# Redesigning a minibinder for a DUF4142 protein

The target is a DUF4142 domain-containing protein from Methylobacterium tardum.

Target sequence: MQALTNESKGAIMDRRSVLLALAGVVSAAPMASAQPLLPASPDQFRLSELMGGEFAILTSRLALERSRNPNVRNFAQLEINEQTAIAAALGATPGTVQPRPDQLAIVQQLQGIGPGRQFDRAYVEGQLAGHEELLALNTAYAQGGSDQSGRAVATVAVPSIQTHLSILSNLRRNGLA

Starting binder: MKTMREQYKEFKKSFPGASFKDFVKYQLENPEPPFPLMLRVLLRILDSGDDDEDDLEDYFFDFVDKVE

The two are predicted to dock like this:
């Protein structure tokens, strides 16, 4: 926030402030601060998981249509495959549930962006945010869910979500040029 | 139940000089944030510094006005 010193922009102090901001962003990855509550029932877990999966699938389908970045396209295909499999494990197919209004708004935002780096960046940011929600949901349910089958899905999903977050973070830093 | 616009007005009264980014962070500290994906996406964009904060503020409030 010392970057608010517009009058001294471009000075050595500004470069130091930028470096501290970048270090803070990387080290302050928003992993634990706003986790959702444990779903009250297996049905609530299933609904939340399927809504997050639907968001991930819809945005990934857009990425397969619009991204020319091979790494983004590869991630998008893997994400569709994984979320389709998770839906099947929960007894559903993609499209069974409607995303939340805020999830749908991000899908619509992406629909308005043409091919290019702006699309790829917005896609990666949306997937990062969505995977953070899914990580919190599945971490909580793996530990505290009331049914074995839901806990099993969540338990396997946690390391898969973590792998996807790592891939997405690398794309954000290095892969969207 | 207060709208997001009403909550933002109250937030700015309580914290004069606070930014829209500060408001987004404040809402995400809630155990059950309103519009959690939207707020998380906005925070990521605000942290990058690539977009105009006033444009993101307008986008957010246009969105919530339609769904509230």
């Amino acid at each position: 926030m010392q970057a608010l010193t517009n009058e001294s922009k471009g000075a050595i102090m500004d470069r130091r402030s930028v470096l501290l901001a970048l270090a803070g962003v990387v080290s302050a990855a928003p992993m634990a601060s706003a986790q959702p509550l444990l779903p009250a029932s297996p049905d609530q877990f299933r609904l939340s998981e399927l809504m997050g999966g639907e968001f991930a699938i819809l945005t990934s389908r857009l990425a397969l249509e619009r991204s020319r970045n091979p790494n983004v396209r590869n991630f998008a295909q893997l994400e569709i495959n994984e979320q389709t499999a998770i839906a099947a494990a929960l007894g559903a197919t993609p499209g069974t549930v409607q995303p939340r209004p805020d999830q749908l708004a991000i899908v619509q935002q992406l629909q308005g962006i043409g091919p290019g780096r702006q699309f790829d960046r917005a896609y990666v940011e949306g997937q990062l945010a969505g995977h953070e929600e899914l990580l919190a949901l599945n971490t909580a349910y793996a530990q505290g869910g009331s049914d074995q089958s839901g806990r099993a899905v969540a338990t396997v999903a946690v390391p898969s979500i973590q792998t996807h977050l790592s891939i997405l973070s690398n794309l954000r830093r290095n892969g969207l040029a | 139940m207060k709208t997001m616009r009403e909550q933002y007005k109250e937030f700015k009264k309580s914290f004069p000089g606070a930014s829209f980014k500060d408001f987004v962070k404040y809402q995400l500290e809630n155990p059950e944030p309103p519009f959690p994906l939207m707020l998380r996406v906005l925070l990521r964009i605000l942290d990058s510094g690539d977009d105009d904060e006033d444009d993101l503020e307008d986008y957010f409030f246009d969105f919530v006005d339609k769904v509230e």

Every structure and change in binding here is computed, not measured.

## Design 1

Q: Is the binder replacement E32->D predicted to be worth keeping?

A: Yes, binding improves. Both acids rest against target L37, but the pose shifts and the binder's own L37 reaches target I106, which may explain the gain. This becomes the baseline, the best design so far.

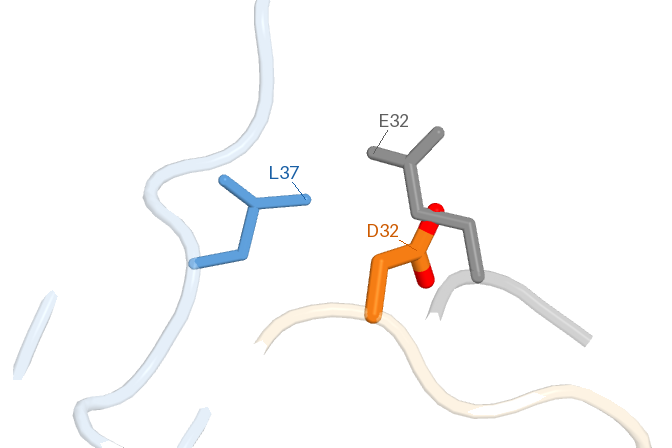
E32->D beside target L37, with the old side chain gray, the new one orange and target residues blue. The close-ups each come from a single predicted structure, whose polar contacts are dashed; the discussion ignores those that don't recur across predictions.

## Design 2

Q: Would L56->W be expected to beat the baseline?

A: Probably not; it falls short. L56, in binder helix 4, has no lasting target contact, and the variant yields no reliable pose, so the cause is uncertain.

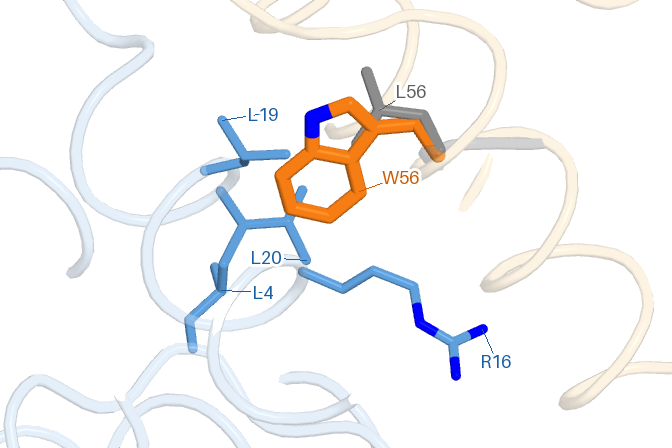
L56->W overlaid on the earlier pose, near target R16, L19 and L20.

## Design 3

Q: Up, down or flat: predicted binding after R44->W?

A: Sharply down. R44, in binder helix 3, forms salt bridges with target E125 and E132. Tryptophan cannot pair with these acids, a likely cause, though the variant's pose is too uncertain to tell.

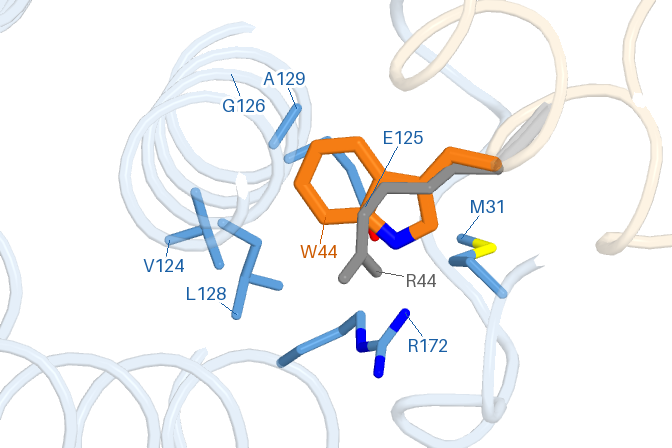
R44->W overlaid on the earlier pose, near target E125, L128 and R172.

## Design 4

Q: Is I45->L/D47->E predicted to bind better or worse?

A: Better. Neither original helix 3 residue holds a steady contact. In a shifted pose, L45 grazes target R121 and E125, while E47 finds no partner. These contacts explain little, and neither replacement can take sole credit. Both carry forward.

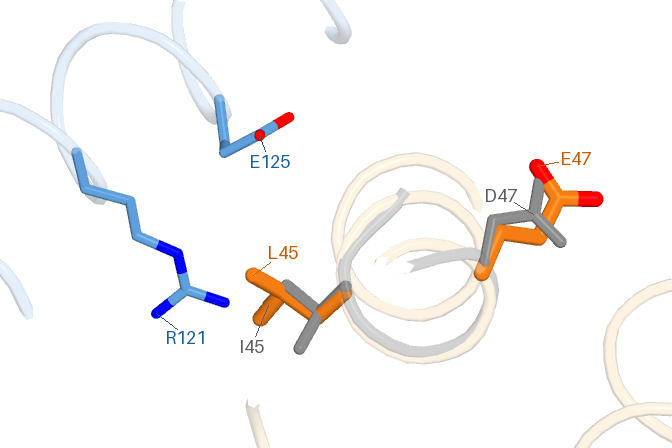
I45->L/D47->E near target R121 and E125, with the old binder overlaid on the new pose.

## Design 5

Q: Would adopting E29->S help predicted binding?

A: Yes. The helix 2 glutamate only brushes target S17, whereas serine hydrogen-bonds to target R15 and lies against V18. The pose shifts, and binder Y26 meets target L19. A small polar group seems to let this helix settle closer, and it joins the baseline.

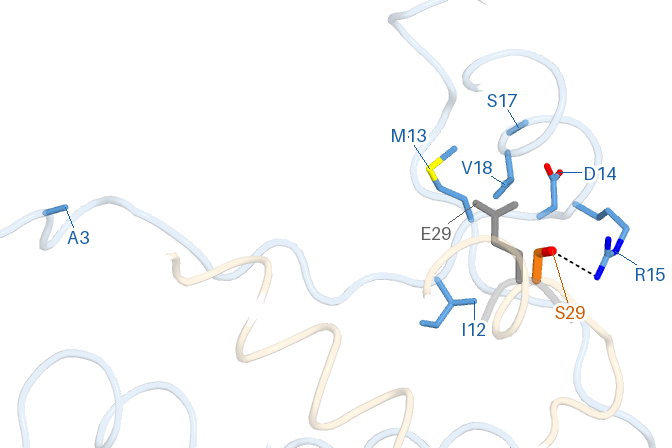
E29->S near target R15, S17 and V18.

## Design 6

Q: If built, would L37->S be expected to outdo the baseline?

A: Probably not; it does worse. Binder L37, in helix 3, nestles against target F55, Q103 and A129. Serine trades that packing for hydrogen bonds to target R100 and E133, and binder M38 loses target I106. The polar bonds apparently cannot repay the lost nonpolar contact.

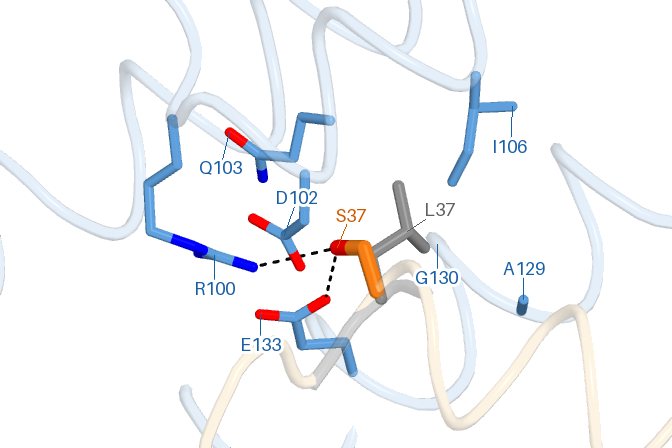
L37->S near target R100, Q103, A129 and E133.

## Design 7

Q: Which way does predicted binding move with D51->F?

A: Far down. This loop aspartate only skims target R121, while phenylalanine covers target Q118, R121 and A122. Elsewhere, binder P36 loses target R100 and E133, and binder D32 loses target L37. Those distant losses may outweigh the new packing.

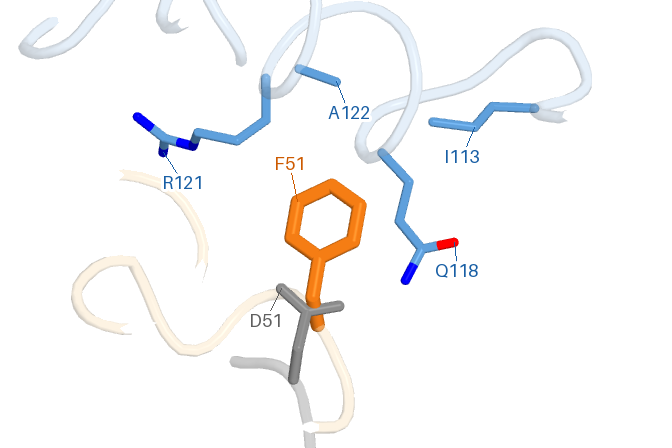
D51->F near target Q118, R121 and A122.

## Design 8

Q: Before ordering L37->F, should we expect better or worse binding?

A: Much worse. The ring keeps leucine's partners and adds others, including target I106 and G130, but binder D32 and P36 lose contacts. Together with the serine result, this suggests a site that wants a nonpolar side chain of about leucine's size.

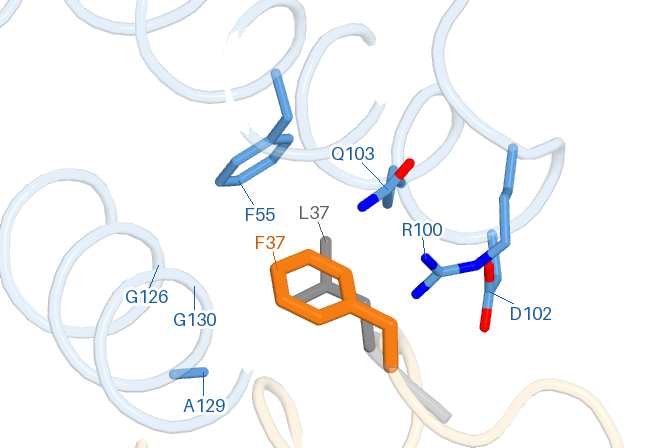
L37->F near target F55, Q103, A129 and G130.

## Design 9

Q: Does P36->Q earn a place on predicted binding?

A: No, binding declines. Proline, at the start of helix 3, sits against target R100 and E133. Glutamine keeps E133 and adds a backbone hydrogen bond to target D102, but loses R100. Proline's rigidity may also help here.

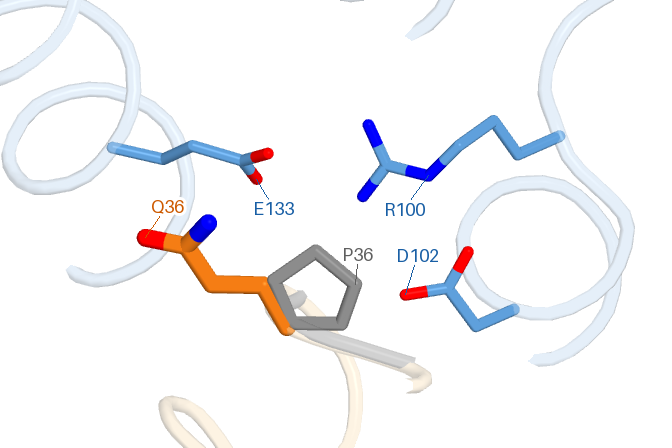
P36->Q near target R100, D102 and E133.

## Design 10

Q: Is F15->L/D22->W likely to surpass the baseline?

A: No, it is predicted to trail. The binder's loop residue F15 covers target L19 and L22, and leucine holds neither. In a shifted pose, W22 on helix 2 extends aspartate's contact with target L22 to A23 and V26. Either replacement could be responsible.

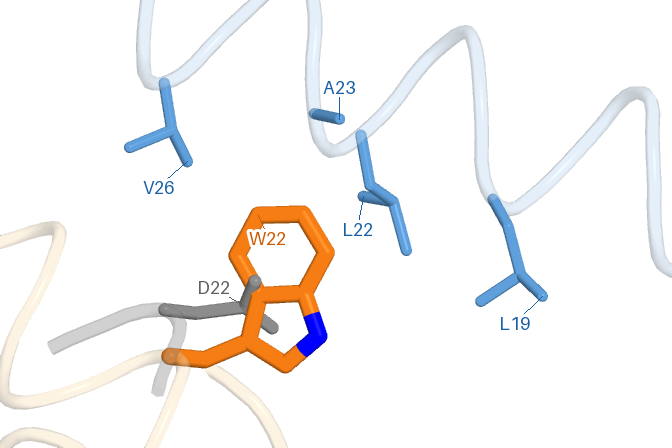
D22->W near target L22, A23 and V26.

## Design 11

Q: Does M4->Q send predicted binding up, down or nowhere?

A: Up. Neither side chain at this helix 1 position holds the target, so the effect is presumably indirect. Binder R44 gains a hydrogen bond to the backbone of target K9, and binder D51 forms a salt bridge with target R121. Q4 is kept.

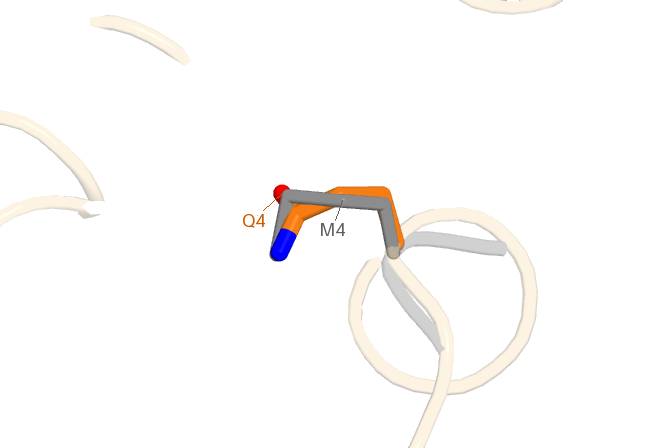
M4->Q, with no target residue close enough to draw.

## Design 12

Q: Should F15->A/N30->F be expected to bind better or worse?

A: Worse. Alanine gives up target L19 and L22, while loop position 30 swaps a glancing contact with target R15 for one with A34. As the pose shifts, binder F11 and D22 also leave target L22. Both designs lacking F15 decline, suggesting its ring matters, though neither isolates it.

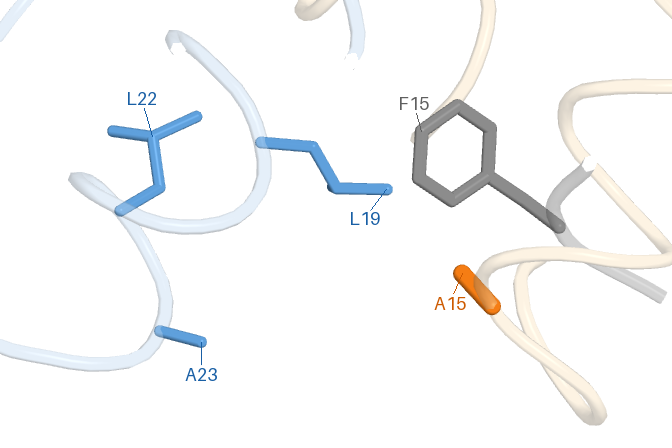
F15->A near target L19, L22 and A23.

## Design 13

Q: Do the predictions support adopting L43->F?

A: No, binding drops. This helix 3 leucine lies against target G10. Phenylalanine also reaches target I12, but binder R44 and E47 lose hydrogen bonds to the backbone of target K9 and G10. The rigid ring may displace that loop.

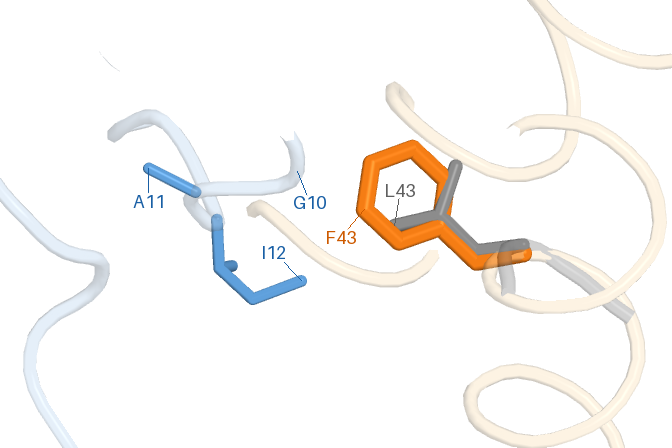
L43->F near target G10, A11 and I12.

## Design 14

Q: Would V41->W/Y59->V be expected to beat the baseline?

A: Most likely, yes. V41, in helix 3, touches target I106 and A129. Tryptophan spans target I106, Q109, E125 and G126 and hydrogen-bonds to the backbone of A122. On helix 4, V59 presses on target Q109, which tyrosine only grazes. The smaller valine may make room for the indole, but their contributions cannot be separated. Both carry forward.

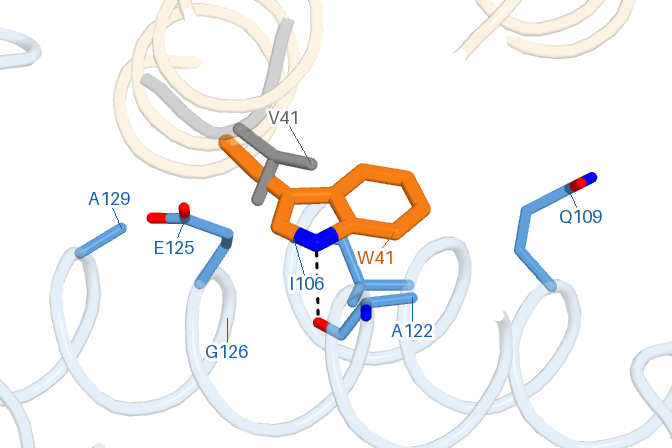
V41->W near target I106, Q109, A122 and E125.

## Design 15

Q: Up, down or flat: predicted binding after E47->D/D51->F?

A: Flat. The shorter D47 loses the hydrogen bond to target G10's backbone, and F51 exchanges the salt bridge with target R121 for packing on Q118, R121 and A122. Binder L45 and S48 gain contacts while F35 and L37 lose some. The contrast with design 7 suggests that the cost of F51 depends on its surroundings. The baseline stands.

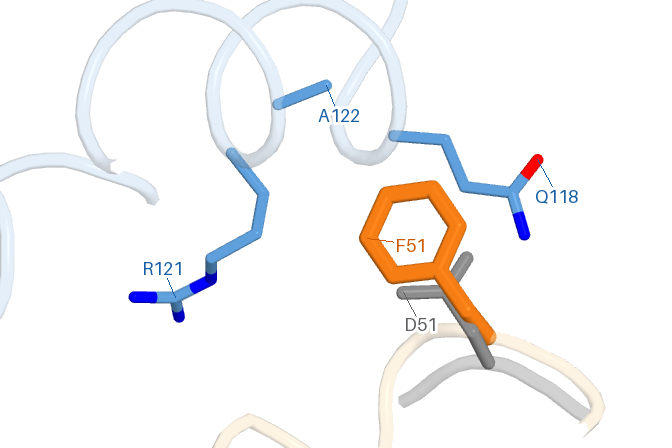
D51->F near target Q118, R121 and A122.

## Design 16

Q: Is L43->R predicted to bind better or worse?

A: Neither; it is about the same. Arginine lets go of target G10 and the pose shifts, with binder Y26 losing target R15 and binder R40 pairing with target E133. Position 43 apparently tolerates a flexible chain better than a ring. Leucine stays.

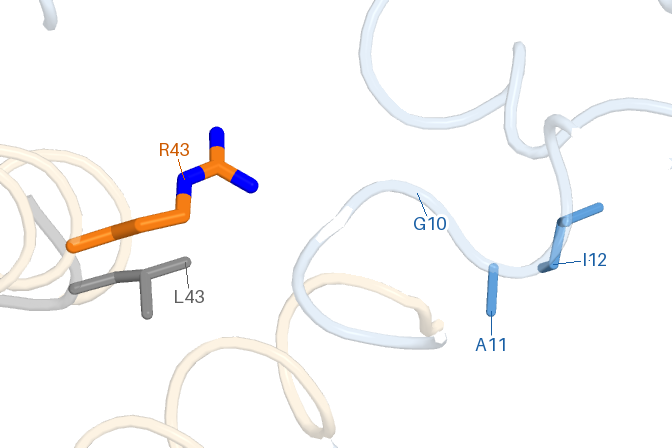
L43->R near target G10, A11 and I12.

## Design 17

Q: Would F11->M be worth keeping for predicted binding?

A: Not especially; little changes. Both nonpolar side chains reach target L22 from helix 1, which may be enough, although binder R40, L43 and R44 each lose a contact. Phenylalanine stays.

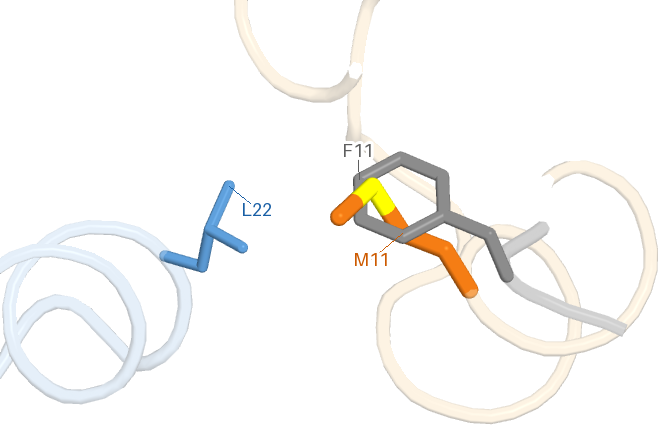
F11->M beside target L22.

## What this target wants

The best binder is design 14, carrying M4->Q/E29->S/E32->D/V41->W/I45->L/D47->E/Y59->V. It is predicted to bind far better than the start, with a confidently modelled interface.

Final binder: MKTQREQYKEFKKSFPGASFKDFVKYQLSNPDPPFPLMLRWLLRLLESGDDDEDDLEDVFFDFVDKVE

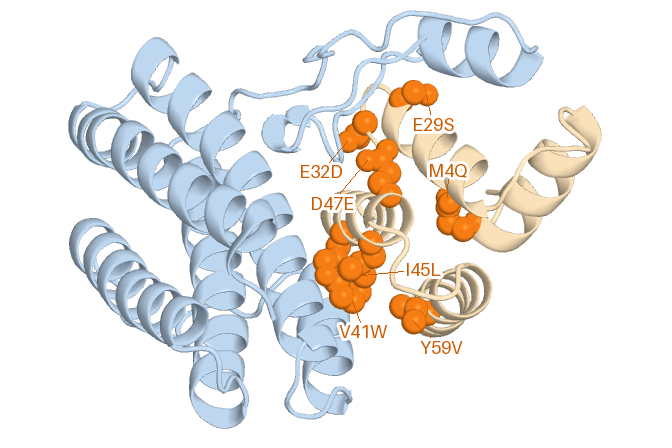
The final complex, with the target pale blue, the binder pale orange and side chains differing from the start as orange spheres.

The predictions favor an interface built on binder helix 3. They prefer rigid P36, a leucine at 37 against target F55, I106 and A129, and W41, paired with V59, along target I106 and Q109. Beside this nonpolar core, binder R44 supplies positive charge for target E125 and E132, while binder D50 and D51 supply negative charge for target R121.

At a second patch, they favor small, polar S29 beside target R15, and nonpolar cover for target L19 and L22, with a ring probably needed at binder position 15 but optional at 11.

They disfavor serine at 37, glutamine at 36, and aromatic replacements at 37, 43, 44 and 56, while phenylalanine at 51 brings no benefit. Added bulk looks useful only when the surrounding anchors stay in place.